A single methionine side chain, exposed at the start of the target's last helix, is the landmark of this site: the binder gathers several hydrophobic side chains around it. The target is a methionyl/leucyl tRNA synthetase domain-containing protein from Bacteroidota, and the binder is a 75-residue minibinder. Every structure and every change in binding described here is computed by a model; none has been measured.

Target sequence: MKKQIILNVACPVCQKSLMNEEVKINGLPSVELNIRSEENKKGTVYLCAAYECFEHQKDMAVEQGEIVGFCCPSCHSELLTRETCRICDAPMVNLGLKSGGFVKICSRFGCFNHYLSMSDLEAEYHRSHVQ

Starting binder sequence: QFNFNLEFNDEDEERLFEAMREFKEEIRRLREQGEGSERLRELERVEREAPLSDMLYAIRNDMSIVEAYELRKAQ

Modelled complex:
């Protein structure tokens, strides 16, 4: 049987779920975030919930290599942090996990760098595969 | 870049979590020695940064997670 590690993502500030059951990526509820381009255009992105799946949908154009601002759609908190990507030096985005940990993703469009500890990854796996 | 085959089967699952458990146990043993060695700092960095794809590569190619991580970084 083929398996994936599927994340359940929440806002790290207000703890409200970021999962969108109505917009599916690869048959999974998407991770919904508000985004802002370098030209200050605002939109929405829907990320794949499978860990290391980089598929997405968005309602605005973003250039390859562009650094994008990220906000919670519910509380509007800025999710960019002062931590920088080791690969491309862009700010990292901090996202909460229902298991109690964090996942961090790079804010530069086209950079796939991310941080998820082995313990948080294991906890998310067991959360979705209990019993 | 490594192959982004993110899916795994029951055999991979057993090997993946066994490898992760062994890796975390080694970190625990080094911490219990009470010394902030260069090796401990290296393993802690790998624990934070190694993606699932590095771990799957490691089990599928009979190497350690550290070796797979370093191999990817050298590319």

The landmark is the target's Met118. In the starting model, the binder's Met20, Phe23, Met55 and Ile65 all pack against it, and Glu47 hydrogen-bonds beside it. A second patch, target residues Lys3 to Ile5 with Tyr125, receives the binder's Phe8. A third, around the target's Tyr51 and Glu52, meets binder residues Leu6, Leu52 and Ser53. Each trial changes the parent sequence, meaning the best design so far.

## Trial 1: Glu47Phe

Glu47Phe — predicted effect: strongly unfavorable for binding. The parent sequence stays as it is. Glu47 sits on the binder's helix 2, where its side chain hydrogen-bonds to the backbone of the target's Met118 and its own backbone makes another hydrogen bond there. With Phe47 the model finds no placement it trusts. A likely reason is that phenylalanine's side chain cannot form hydrogen bonds.

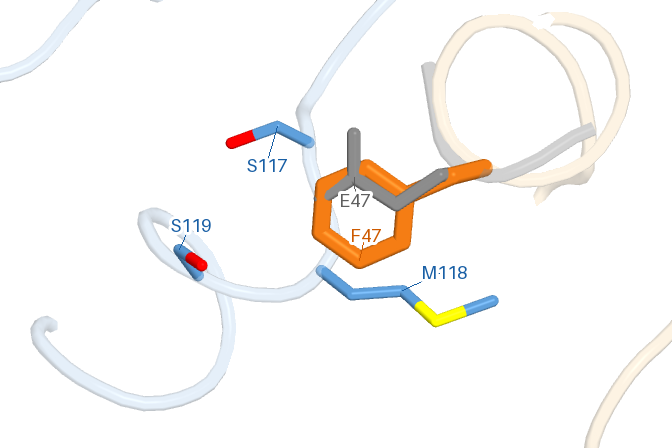
Close-up of Glu47Phe laid onto the earlier design's pose, with the old side chain gray, the new one orange, and the target's Ser117, Met118 and Ser119 blue. Each close-up shows one of several predicted models, with close polar atoms joined by dashes; the text goes by what most predictions agree on, which may be fewer bonds.

## Trial 2: Met20Leu

Effect of Met20Leu on target engagement: predicted to be much reduced relative to the parent sequence, which is kept. Met20, on helix 1, packs on the target's Met118. Leu20 yields no reliable pose. Both side chains are hydrophobic, so polarity does not explain the result; side-chain shape may matter, but the contacts cannot confirm it.

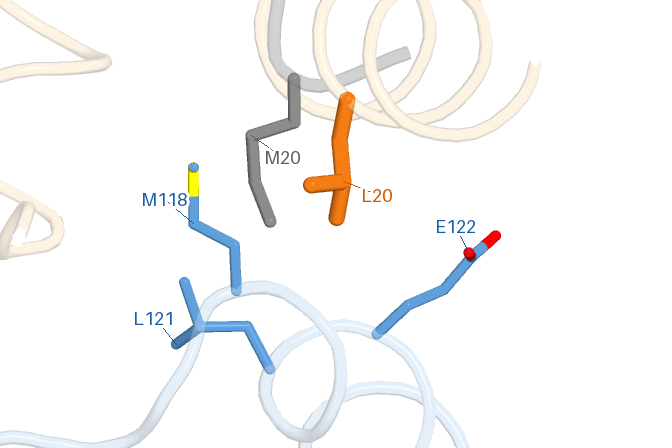
Close-up of Met20Leu with the target's Met118, Leu121 and Glu122.

## Trial 3: Phe8Leu

The Phe8Leu variant should, by the model's estimate, bind the target far less tightly than the parent sequence, which carries on unchanged. Phe8 lies in the binder's N-terminal loop. Its ring packs on the target's Lys3, Gln4, Ile5 and Tyr125, while its backbone pairs with that of Lys3. The model cannot settle on a pose for Leu8. Leucine is smaller and has no aromatic ring, so it probably fills this patch less well.

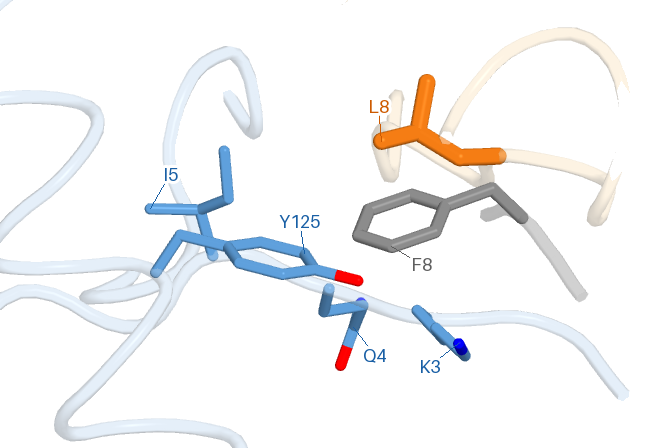
Close-up of Phe8Leu with the target's Lys3, Gln4, Ile5 and Tyr125.

## Trial 4: Leu6Ser

The binding call for Leu6Ser against the target is a predicted gain, and the mutation joins the parent sequence. Leu6, in the same loop, packs on the target's Glu52 and Cys53. Ser6 still packs on Glu52, and its side chain now hydrogen-bonds to the backbone of Tyr51. Nearby, the binder's Phe4 picks up packing on the target's His114. A small polar side chain plausibly suits this spot beside an acidic residue better than a greasy one.

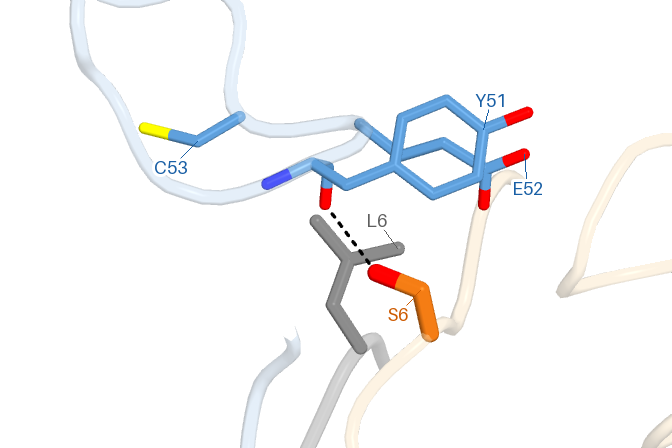
Close-up of Leu6Ser with the target's Tyr51, Glu52 and Cys53.

## Trial 5: Met20Ile

In the event of Met20Ile, affinity for the target will probably increase, so this mutation is also carried forward. In the parent sequence Met20 packs on the target's Met118 and Glu122. Ile20 keeps only the Met118 contact, while the binder's Phe17 gains packing on Leu121. Isoleucine stays hydrophobic but is branched close to the backbone, which may suit this position. Leu20 fared badly in an earlier parent sequence, so hydrophobicity alone is not enough.

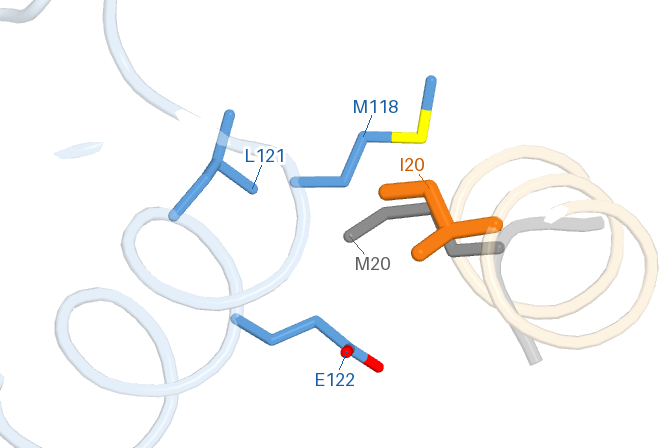
Close-up of Met20Ile with the target's Met118, Leu121 and Glu122.

## Trial 6: Leu52Ile

The Leu52Ile variant is thought to leave this binder far less able to bind the target, and the parent sequence stands. Leu52, on helix 3, packs on the target's Ile5, Tyr51 and Leu121, and its backbone hydrogen-bonds to Glu52. With Ile52 no dependable pose emerges. The two side chains match in size and polarity, so the difference presumably lies in shape.

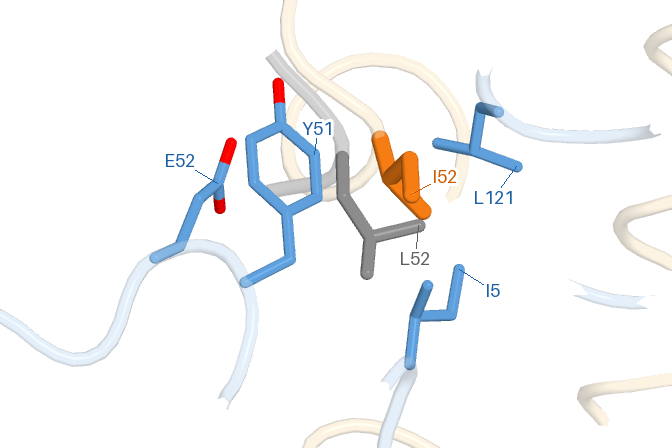
Close-up of Leu52Ile laid onto the earlier design's pose, with the target's Ile5, Tyr51, Glu52 and Leu121.

## Trial 7: Asn9Asp

Asn9Asp — predicted effect: neutral for binding. The parent sequence is retained. Asn9, at the end of the N-terminal loop, only grazes the target's Met1, and Asp9 does the same. The added negative charge finds no partner among the contacts, which fits the lack of change.

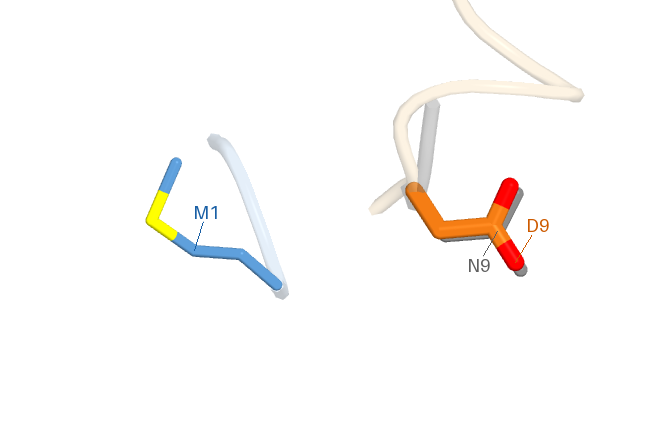
Close-up of Asn9Asp with the target's Met1.

## Trial 8: Glu49Arg

Effect of Glu49Arg on target engagement: predicted to be comparable to the parent sequence, which is not replaced. Glu49, on helix 2, forms a salt bridge with the target's Arg86 and packs on Tyr115. Arg49 keeps the Tyr115 packing but switches its salt bridge to the target's Glu83. The binder's Tyr69 and Lys73 move in on Arg86, Tyr69 with a hydrogen bond. One charge pairing seems to stand in for another.

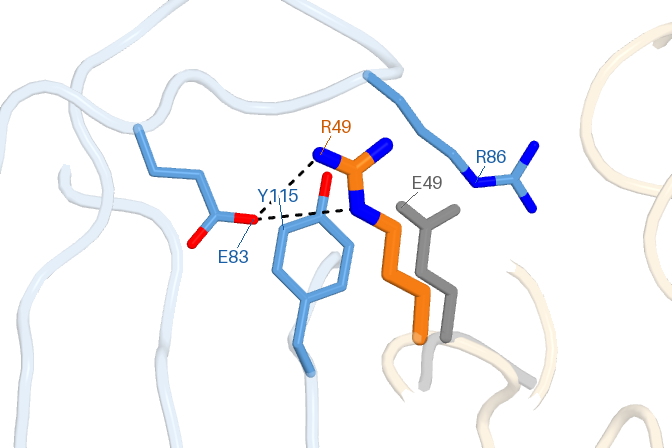
Close-up of Glu49Arg with the target's Glu83, Arg86 and Tyr115.

## Trial 9: Ser6Leu + Arg41Gln + Leu52Phe

The Ser6Leu + Arg41Gln + Leu52Phe variant should, on the model's prediction, bind the target far less tightly than the parent sequence, which remains. Ser6 hydrogen-bonds to the target's Glu52, Leu52 packs on Ile5, Tyr51 and Leu121, and Arg41 makes no steady contact. No pose is trustworthy for the triple variant. Leu6 gives up the polar side chain and Phe52 adds bulk; either could contribute, but the trial cannot separate them.

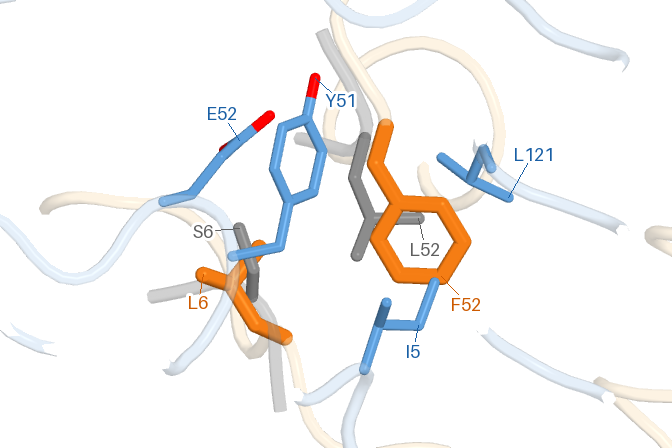
Close-up of Leu52Phe and Ser6Leu with the target's Ile5, Tyr51, Glu52 and Leu121.

## Trial 10: Phe8His + Phe17Leu + Glu49Asp

The binding call for Phe8His + Phe17Leu + Glu49Asp against the target is a large predicted loss, so the parent sequence survives. Phe8 packs on the Lys3 to Ile5 stretch and Tyr125, Phe17 on Leu121, Glu122 and Tyr125, and Glu49 pairs with Arg86. The model gives no firm pose for the new side chains. Histidine is more polar than phenylalanine and may suit the Phe8 patch poorly, but blame cannot be assigned among three mutations.

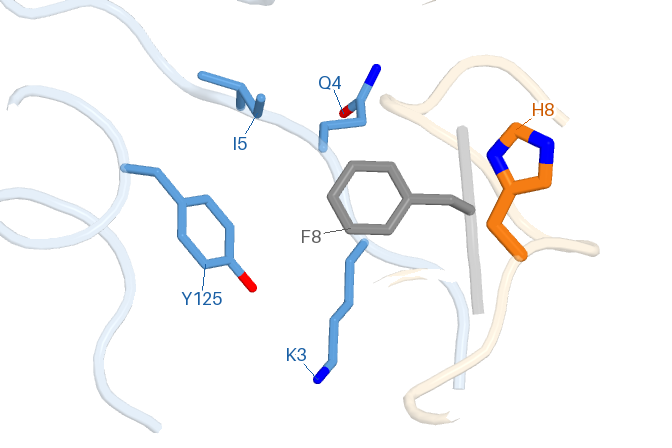
Close-up of Phe8His laid onto the earlier design's pose, with the target's Lys3, Gln4, Ile5 and Tyr125.

## Trial 11: Glu49Gln + Ser53Ala + Arg72Met

In the event of Glu49Gln + Ser53Ala + Arg72Met, affinity for the target will probably increase, and all three mutations enter the parent sequence. Gln49 loses the salt bridge with the target's Arg86 but still packs on Tyr115. Ala53 loses its side-chain hydrogen bond to Glu52 and keeps the backbone one. Residue 72, on helix 4, has no steady contact before or after. The contacts listed shrink, so they do not explain the gain, nor does the trial show which mutation brings it.

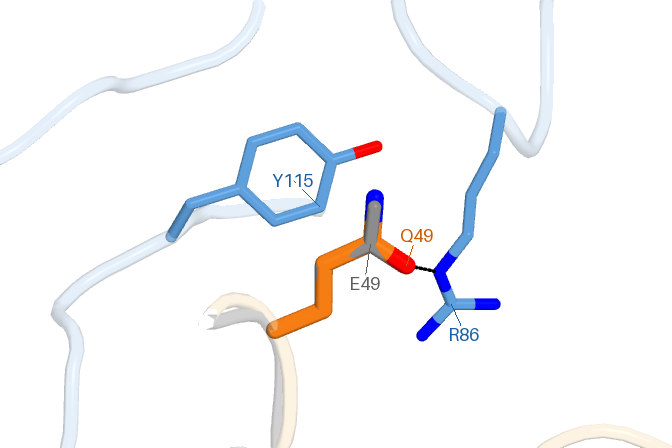
Close-up of Glu49Gln with the target's Arg86 and Tyr115.

## Trial 12: Phe4Ala

The Phe4Ala variant is thought to leave this binder less able to bind the target, and the parent sequence holds. Phe4 packs on the target's Glu52, Phe54 and His114; Ala4 reaches nothing steadily. Neighboring contacts go too: Phe2 with the target's Phe112, Ser6's hydrogen bond to Glu52, and Glu7's packing on Gln4. Alanine is probably too small to hold this end of the loop in place.

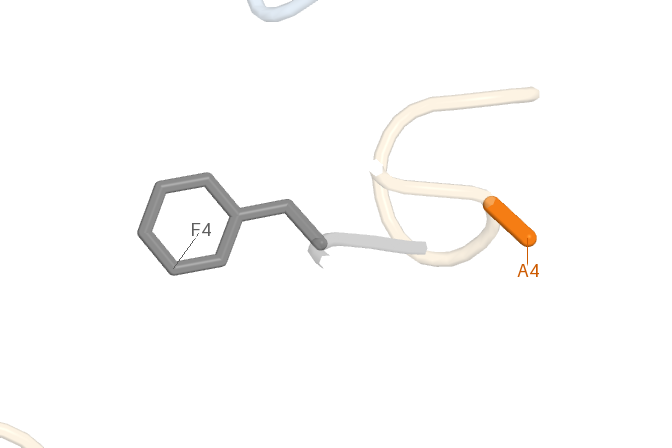
Close-up of Phe4Ala, with the old binder laid onto the new pose; no target residue is close enough to be drawn.

## Trial 13: Phe4Trp + Gln49Glu + Ala53Ser

Phe4Trp + Gln49Glu + Ala53Ser — predicted effect: unfavorable for binding. The parent sequence is kept. Trp4 loses steady contact with the target, even though Glu49 regains its salt bridge with Arg86 and Ser53 its side-chain hydrogen bond to Glu52. The lost packing may outweigh the polar gains, but the three mutations are not separated here.

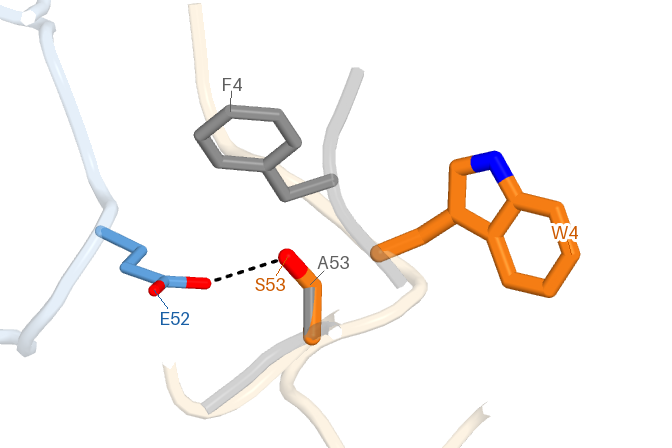
Close-up of Phe4Trp and Ala53Ser, with the old binder laid onto the new pose and the target's Glu52.

## Trial 14: Gln49Glu

Effect of Gln49Glu on target engagement: predicted to be comparable to the parent sequence, which stays in place. Glu49 restores the salt bridge with the target's Arg86 and keeps the packing on Tyr115. The binder's Lys73, however, now lies near Arg86 with the same charge, which may offset the benefit.

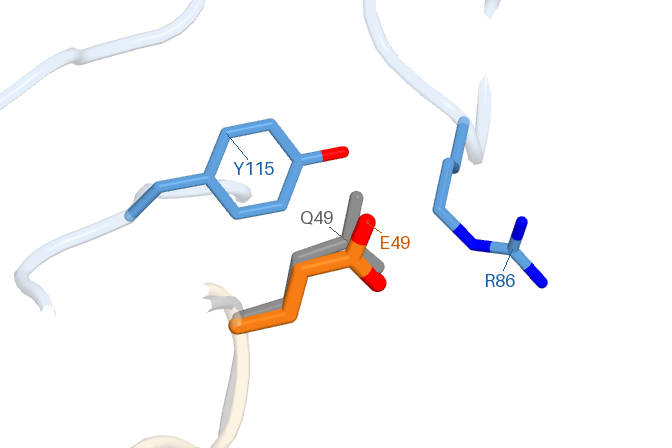
Close-up of Gln49Glu with the target's Arg86 and Tyr115.

## Trial 15: Phe4Trp

The Phe4Trp variant should, according to the model, bind the target about as well as the parent sequence, which is left unchanged. Trp4 packs on the target's Phe54 but drops Glu52 and His114. Another large aromatic side chain seems tolerable here. Neither this mutation nor Gln49Glu alone reproduces the loss in Trial 13, so that loss comes from Ala53Ser or from the combination.

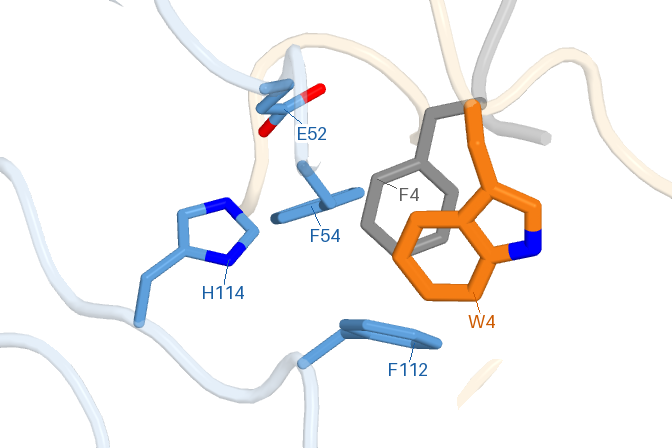
Close-up of Phe4Trp with the target's Glu52, Phe54, Phe112 and His114.

## Trial 16: Ser6Tyr

The binding call for Ser6Tyr against the target is a large predicted loss, and the parent sequence remains. Tyr6 packs on the target's Gln4, Ala50, Glu52 and Cys53, but the hydrogen bond to Glu52 disappears. The binder's Phe17 and Leu52 both lose their packing on Leu121. Tyrosine's bulk probably disturbs the fit, despite new contacts elsewhere, including Gln49 with Glu83.

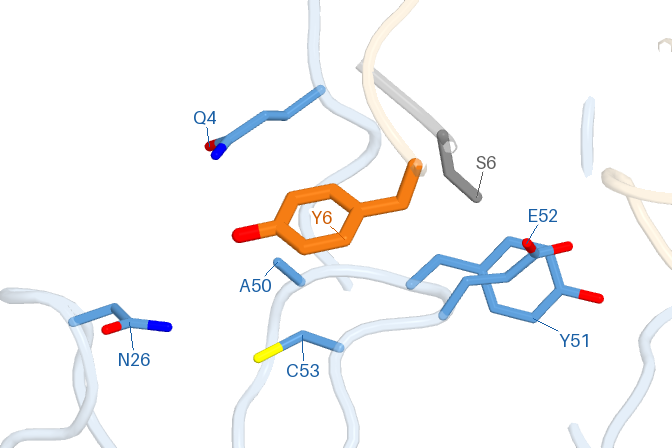
Close-up of Ser6Tyr with the target's Gln4, Asn26, Ala50, Tyr51, Glu52 and Cys53.

## Trial 17: Phe8Tyr + Phe23Tyr + Glu47Met

In the event of Phe8Tyr + Phe23Tyr + Glu47Met, affinity for the target will probably decrease sharply, so the parent sequence is again retained. Phe8 fills the Lys3 patch, Phe23 packs on the target's Met118, and Glu47 hydrogen-bonds to Ser119 and to the backbone of both residues. The variant has no pose the model stands behind. Methionine cannot replace glutamate's side-chain hydrogen bonds, a plausible contributor, though the tyrosines may matter too.

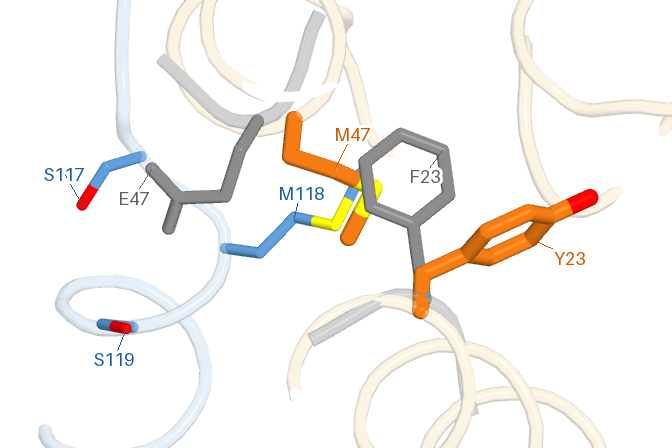
Close-up of Glu47Met and Phe23Tyr laid onto the earlier design's pose, with the target's Ser117, Met118 and Ser119.

## What this target wants from a binder

The best design overall is the one from Trial 11, carrying Leu6Ser, Met20Ile, Glu49Gln, Ser53Ala and Arg72Met. It is predicted to bind far better than the starting design.

Final binder sequence: QFNFNSEFNDEDEERLFEAIREFKEEIRRLREQGEGSERLRELERVERQAPLADMLYAIRNDMSIVEAYELMKAQ

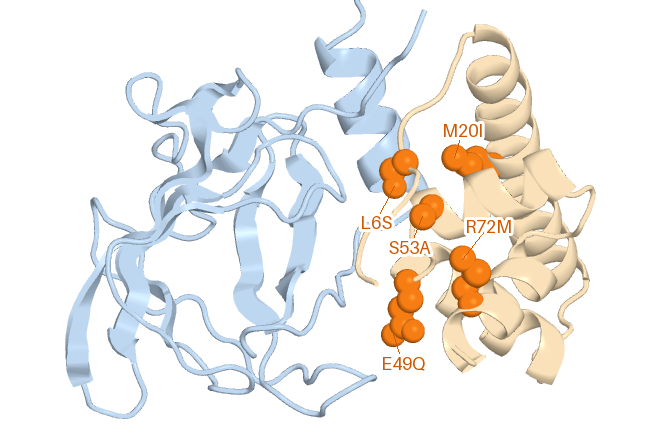
The whole final complex, with the target pale blue, the binder pale orange, and the side chains that differ from the start shown as orange spheres.

Around the target's Met118, the predictions favor hydrophobic side chains at binder positions 20, 23, 55 and 65, with isoleucine preferred at 20 and leucine best avoided. Position 47 should stay glutamate, since both nonpolar replacements go with large losses, one of them in a combination.

At the Lys3 to Ile5 patch, position 8 favors phenylalanine. Leucine fails alone, while histidine and tyrosine fail only in company. Asp10 and Glu13 supply negative charge to the target's Lys3; neither is tested.

Near the target's Glu52, position 6 wants a small polar side chain, not a bulky one, and position 52 wants leucine. Position 4 needs a large aromatic: phenylalanine or tryptophan, not alanine. Alanine at 53 is compatible with the best design, but its own effect is never isolated.

Position 49 is forgiving: glutamine and glutamate come out about equal, and arginine matched glutamate in an earlier parent sequence. A salt bridge to the target's Arg86 is therefore no guarantee of tighter predicted binding. The broader lesson is to protect the well-packed hydrophobic positions first, and not to judge a mutation by counting its contacts.